The target is a DUF3568 family protein from Paracoccaceae, and the sequence used may be one domain of it.

Target sequence: MRHTLPATLIACFLATSAHAGCRENFAVLGLPLLSQIEYRTQETYRGLGQTTAAKRIAARLQAEGYARVRRSGGVVTALQETSGSGRPQELRFIITEKSGKTTIEAIFTIQQGQVAQNRVVRNELCRLIGTAAG

Its site combines a largely hydrophobic patch, where helices meet strands, with several neighboring loops. The starting design is a 73-residue minibinder that reaches this surface mainly through an extended loop and two helices.

Starting sequence: MNSNNYKFGFGELPIDIIVERALKELDFELNEEEFEELIAYTMELFEYGLGTEEEAFEKYKKFIKELMEKRKQ

Computed backbone of the complex, before any changes:
């Protein structure tokens, strides 16, 4: 215990750096009722290939029943039915690989007049990004 | 085919339709300043959730009633 205090502080700092990812990167762009709204976040992984990440995300979206799942290079897109409004929403993943790191950005776009709860969207986007890590 | 357990979207609600319903029920039309206040109120709801469509409708009715009272002052 007594000899672990400095190491505990170092580990907490390193763990904090590892947690500066999907949930902390979450952002909402747009004004309700005046524009479409984009819910964005991202996470970066080491040792994950772009093609592997894209395939896993596309497969998950297909399994969960998203419509028009398409993959082209490092971009995966899908449509989701709205909750009764008749206005489709776009889900897009942009996956870029550089120097052994792969960054997965998720963008959920809803049409003007729609609003979603931040916590729900953040949780779902981070869950879907996480499927890329296996 | 009743699929009430189907997940549609990420819990989004058509707030424009909900607000329109509330305004019609209260027989009220927003002026420009009041519309800006509605936008700000909606941004606050981003953090605490919209709930069900009916719950959001009740929240917007309450908010619009407050605007109606404020206009009388």
């Amino acid at each position: 215990m007594r000899h672990t205090l400095p190491a505990t502080l170092i580990a907490c700092f390193l763990a904090t750096s590892a947690h500066a990812g999907c949930r902390e990167n979450f952002a909402v762009l747009g004004l309700p009722l005046l524009s479409q709204i984009e819910y964005r976040t991202q996470e970066t992984y080491r040792g994950l290939g772009q093609t592997t990440a894209a395939k896993r995300i596309a497969a998950r979206l297909q399994a969960e029943g998203y419509a028009r799942v398409r993959r082209s290079g490092g971009v995966v897109t899908a449509l989701q039915e709205t909750s009764g409004s008749g206005r489709p929403q776009e889900l897009r993943f942009i996956i870029t690989e550089k120097s052994g790191k792969t960054t997965i950005e998720a963008i959920f776009t809803i049409q003007q007049g729609q609003v979603a709860q931040n916590r729900v969207v953040r949780n779902e986007l981070c869950r879907l990004i996480g499927t890329a890590a296996g | 085919m009743n699929s009430n357990n189907y997940k549609f979207g990420f819990g989004e609600l058509p707030i424009d339709i909900i607000v329109e319903r509330a305004l019609k029920e209260l027989d009220f039309e927003l002026n420009e300043e009041e519309f800006e206040e509605l936008i700000a109120y909606t941004m606050e709801l981003f953090e605490y959730g919209l709930g069900t469509e009916e719950e959001a409708f009740e929240k917007y009715k309450k908010f619009i009633k407050e605007l109606m009272e404020k206009r009388k002052q």

All structures and effects on binding described here are inferred by computation, not observed in experiments. Each variant is made from the template, the best design so far, and compared with it. Changed positions always belong to the binder.

The first variant changes G to D at position 9, a loop residue whose backbone hydrogen-bonds to target Q80. The change is predicted to be tolerated, and the template stays. The aspartate loses that bond and only grazes target V120 and E124, while binder F8 gains contact with target Y66 and Q80, which may compensate.

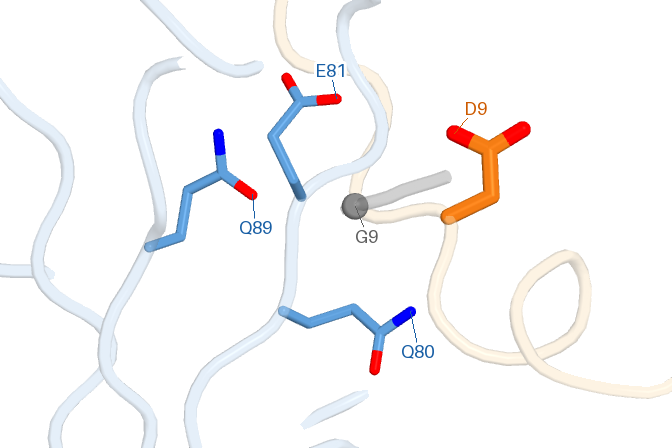
G to D at position 9 near target Q80, E81 and Q89, with the old side chain gray, the new one orange and target residues blue. Throughout, dashed lines are the polar contacts of just the one model drawn; the text follows the consensus of the predictions, so the two can differ.

The next variant pairs F to N at position 8 with I to V at position 15. Binder F8, in the loop, lies against target E81 and S83; I15, in the first helix, touches target L33 and V115 and bonds to the G113 backbone. Together the changes are predicted to be advantageous, and both enter the template. The asparagine hydrogen-bonds to target Q80 and meets T82, the valine keeps the isoleucine's contacts, and binder K7 gains a salt bridge to target E64. An amide may suit this polar surface better than a ring, although neither change is isolated.

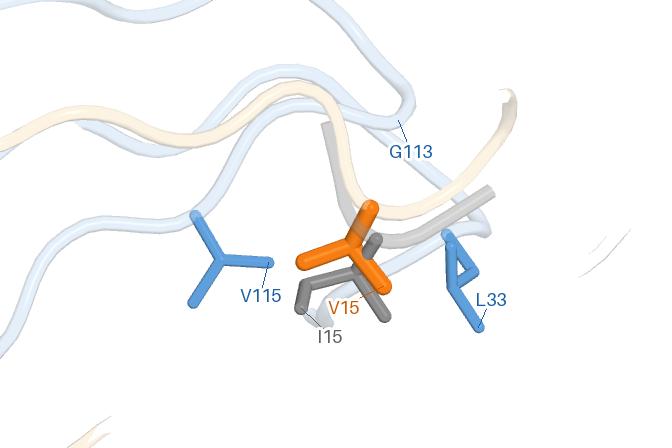
I to V at position 15, with target L33, G113 and V115.

F to P at position 10 replaces a loop residue nestled among target Y66, Q80, L91, F108, V121, E124, L125 and L128. This is predicted to be severely damaging. No reliable placement emerges for the proline. It probably cannot fill the space left by the ring, and it also restricts the backbone and removes an amide hydrogen.

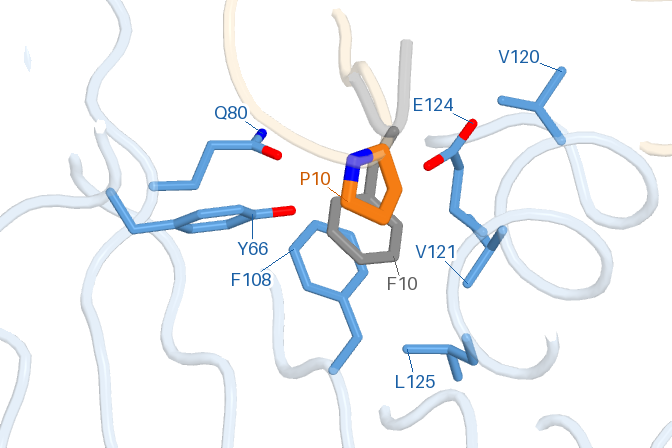
F to P at position 10, with target Y66, F108, V121 and L125.

K to Q at position 7 comes with E to F at position 12, both in the loop. The lysine pairs with target E64 and touches Y66, and the glutamate rests against target Q89 and Q114. The combination is predicted to be damaging. The glutamine finds no lasting partner, whereas the phenylalanine adds target T82 and A116. Losing the salt bridge may outweigh those additions, but either change could be responsible.

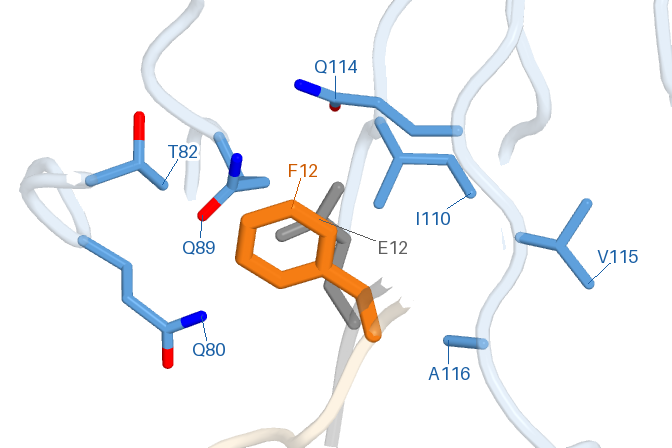
E to F at position 12, with target T82, Q89, Q114 and A116.

In the first helix, D to N at position 16 alters a residue that forms a salt bridge with target R87 and a backbone hydrogen bond with G113. The prediction is that this is damaging. Asparagine keeps the backbone bond but loses the bridge, and its similar shape suggests that charge is what matters.

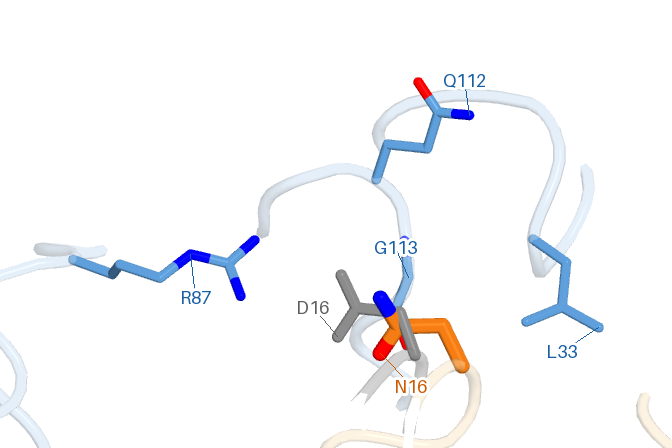
D to N at position 16, with target R87 and G113.

Another variant combines K to R at position 7 with G to S at position 49. The lysine contacts target E64 and Y66, and the glycine, just beyond the second helix, brushes target Q117. The pair is predicted to be tolerated but is not retained. Arginine only skims target E64, Y66, Q80 and E81, and serine has no stable contact. The contacts do not explain why losing the E64 salt bridge has no apparent cost here.

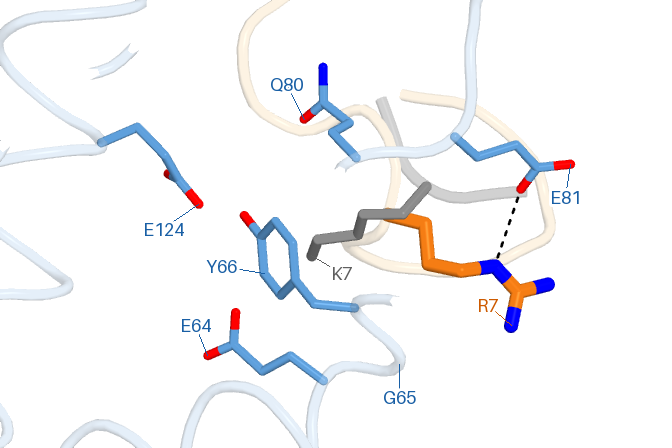
K to R at position 7, with target E64, Y66, Q80 and E81.

D to S at position 16 puts a small hydroxyl side chain in place of the partner of target R87. It is predicted to be damaging. The backbone bond to target G113 survives and the salt bridge does not. With both neutral replacements faring worse, the negative charge is the likely requirement.

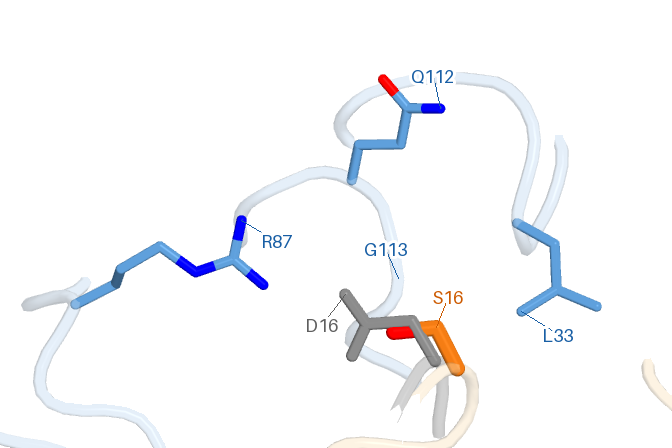
D to S at position 16, with target R87 and G113.

F to A at position 46 trims a second-helix residue that lies against target P32, I37 and V115 and bonds to the N118 backbone. This change is predicted to be strongly advantageous and joins the template. Alanine keeps only the backbone bond, while binder E12 gains a hydrogen bond to target Q114. The ring may have crowded the helix against the target, though the contacts alone do not account for so large a gain.

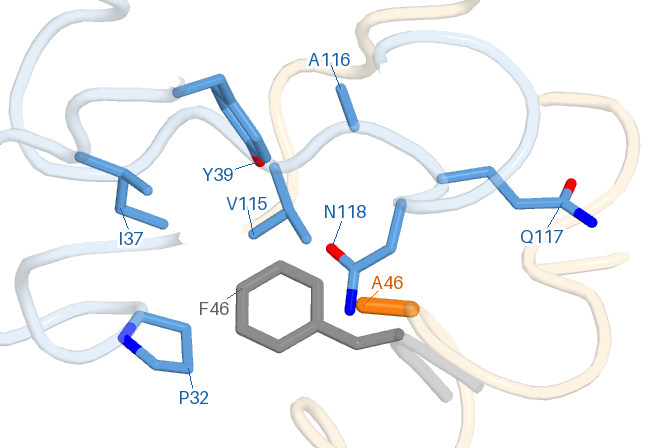
F to A at position 46, with target P32, I37, V115 and N118.

In the same helix, L to P at position 38 accompanies A to G at position 46. The leucine touches target L33, and the alanine bonds to the backbone of target N118. The variant is predicted to be severely damaging. Proline hardly reaches target L33, while glycine preserves the backbone bond. Both residues tend to destabilize helices, a plausible cause that cannot be assigned to one alone.

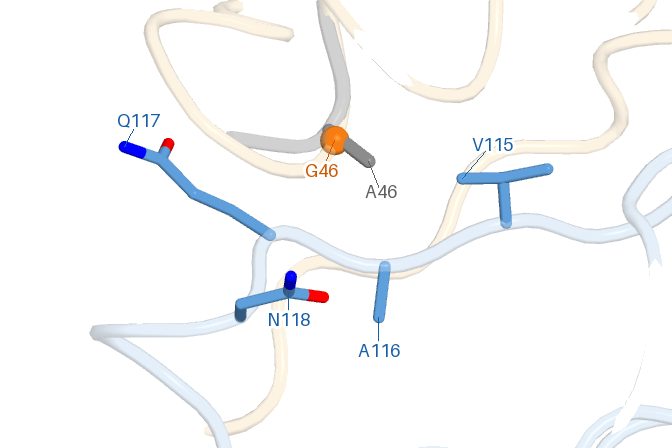
A to G at position 46, with target V115, A116, Q117 and N118.

L to M at position 38 offers target L33 a more flexible hydrophobic neighbor. The predicted effect is neutral, and leucine stays. Methionine makes only glancing contact, which suggests that close packing here is dispensable.

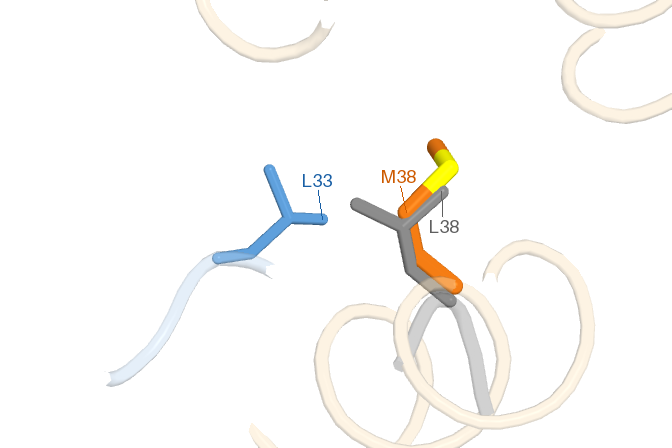
L to M at position 38, with target L33.

V to R at position 15 is combined with Y to R at position 48. The valine touches target V115 and bonds to the G113 backbone; the tyrosine, in the second helix, grazes target Q117. A severely damaging effect is predicted. Binder R15 still meets target V115 but loses the backbone bond, R48 remains peripheral, and binder E12 loses hydrogen bonds to target T82 and Q89. A long, charged side chain at position 15 may unsettle the adjoining loop, although position 48 could contribute.

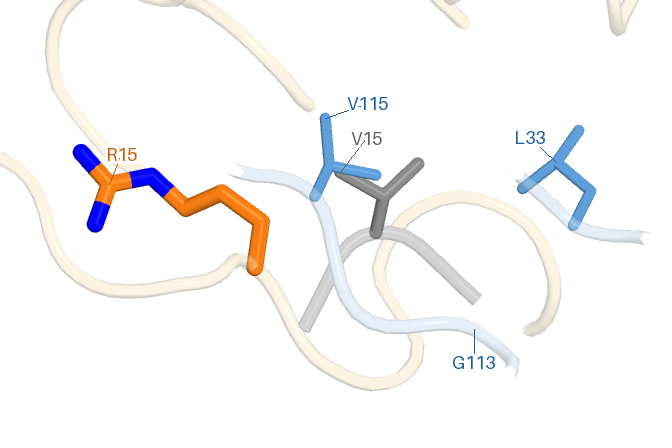
V to R at position 15, with target L33, G113 and V115.

The loop next receives G to Y at position 11 and E to W at position 12. The glycine lightly contacts target V115, A116 and V120, and the glutamate hydrogen-bonds to target T82, Q89 and Q114. These changes are predicted to be tolerated, leaving the template as it is. Tyrosine makes little contact, while tryptophan spreads over target T82, S85, Q89, Q114 and A116. Any benefit may be offset as binder N8 loses its bond to target Q80 and binder D16 its bridge to target R87.

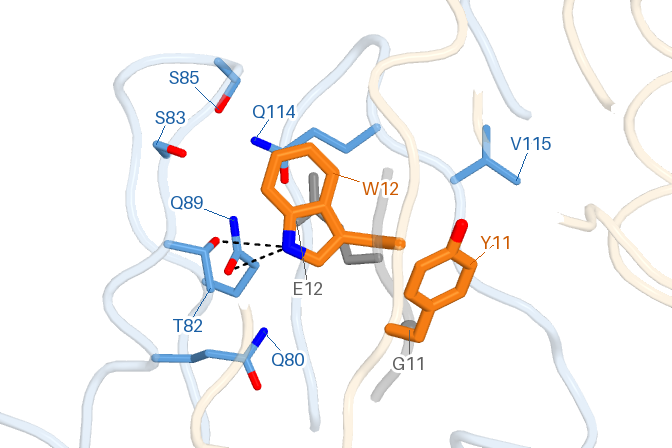
E to W at position 12 and G to Y at position 11, with target T82, S85, Q89 and Q114.

E to V at position 12 removes the carboxylate from the residue bonded to target T82, Q89 and Q114. The change is predicted to be advantageous and is carried forward. Valine stays against target Q89 and Q114 and reaches the hydrophobic strand residues F108 and I110, while binder F10 gains a backbone bond to target Q80. A compact, branched side chain probably suits both this nonpolar spot and an extended backbone.

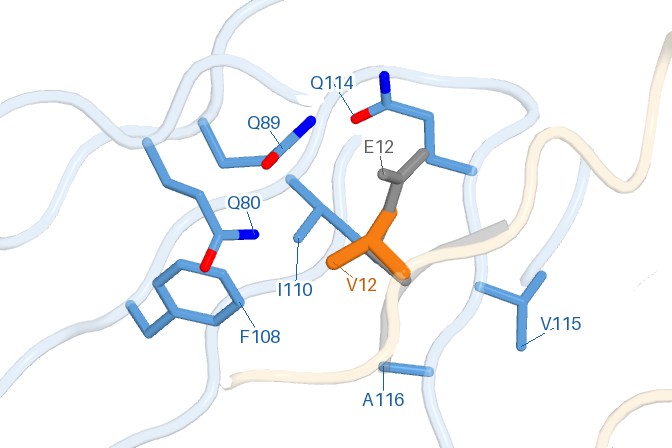
E to V at position 12, with target Q89, F108, I110 and Q114.

M to L at position 43 alters a second-helix residue resting on target L31 and P32. Leucine is predicted to be tolerated, and the template keeps methionine. Only the contact with target P32 remains, so that with L31 appears to add little.

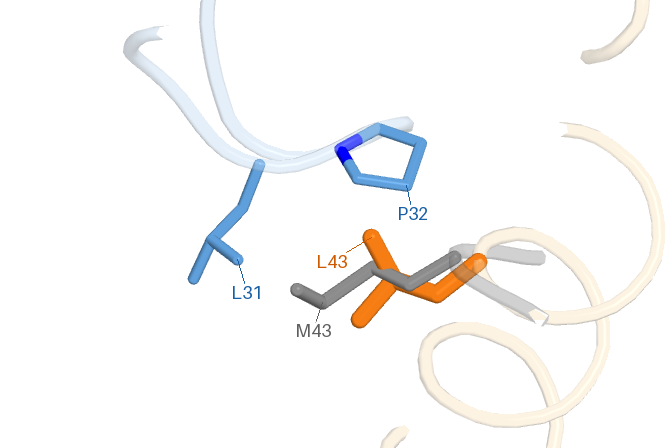
M to L at position 43, with target L31 and P32.

G to T at position 49 and L to F at position 50 modify the loop after the second helix, where glycine skims target Q117 and leucine covers target V115 and A116. The pair is predicted to make little difference and is not adopted. Both new residues hydrogen-bond to target Q117, the phenylalanine through its backbone, and the ring meets target V115. The added bonds may merely replace ones made with water.

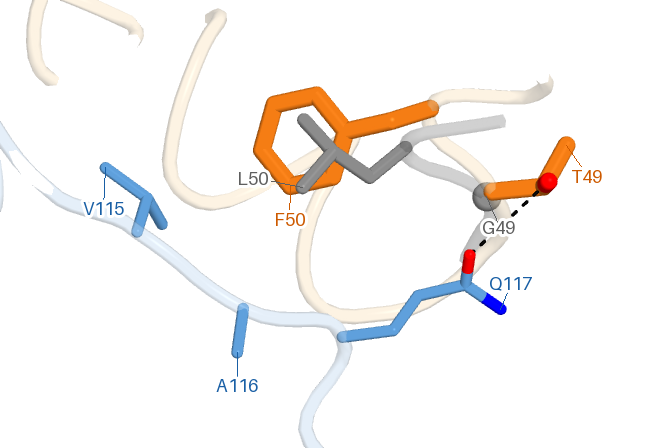
L to F at position 50 and G to T at position 49, with target V115, A116 and Q117.

V to Y at position 12 enlarges the side chain seated against target Q89, F108, I110 and Q114. This is predicted to be severely damaging. Tyrosine trades target F108 and I110 for T82 and A116, and binder Y6 and K7 lose contacts as well. Like the other aromatic residues tried here, it seems too large for the spot that valine occupies.

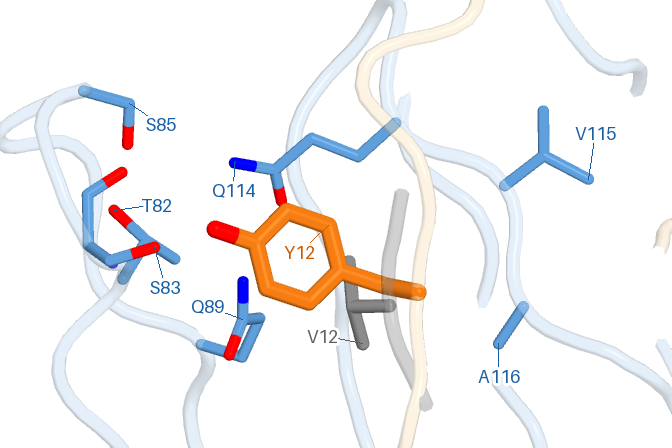
V to Y at position 12, with target T82, Q89, Q114 and A116.

The best design overall carries F to N at position 8, E to V at position 12, I to V at position 15 and F to A at position 46. Together these are predicted to be strongly advantageous relative to the start, and the interface is modelled with confidence.

Final sequence: MNSNNYKNGFGVLPVDIIVERALKELDFELNEEEFEELIAYTMELAEYGLGTEEEAFEKYKKFIKELMEKRKQ

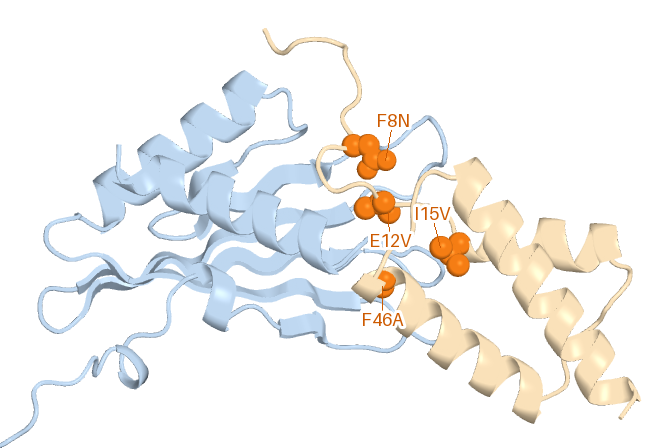
The final complex, with the target pale blue, the binder pale orange and side chains that differ from the start as orange spheres.

The predictions favor a binder loop anchored by phenylalanine at position 10, among target Y66, L91, F108 and L125, with a compact hydrophobic residue at position 12 against target F108 and I110. They also favor a negative charge at position 16 facing target R87, and a small, helix-forming alanine at position 46. Asparagine at position 8 and valine at position 15 are supported only as a pair. Backbone bonds to target Q80, G113, V115 and N118 hold the modelled arrangement, while nonpolar side chains of the second helix cover target L31 to L34, with some latitude at positions 38 and 43.

The predictions disfavor proline at position 10, tyrosine in place of valine at position 12, a neutral residue at position 16 and phenylalanine at position 46. They also count against proline and glycine introduced together in the second helix, and against paired arginines at positions 15 and 48. Extra bulk or additional hydrogen bonds at the edge of the site bring no clear predicted gain.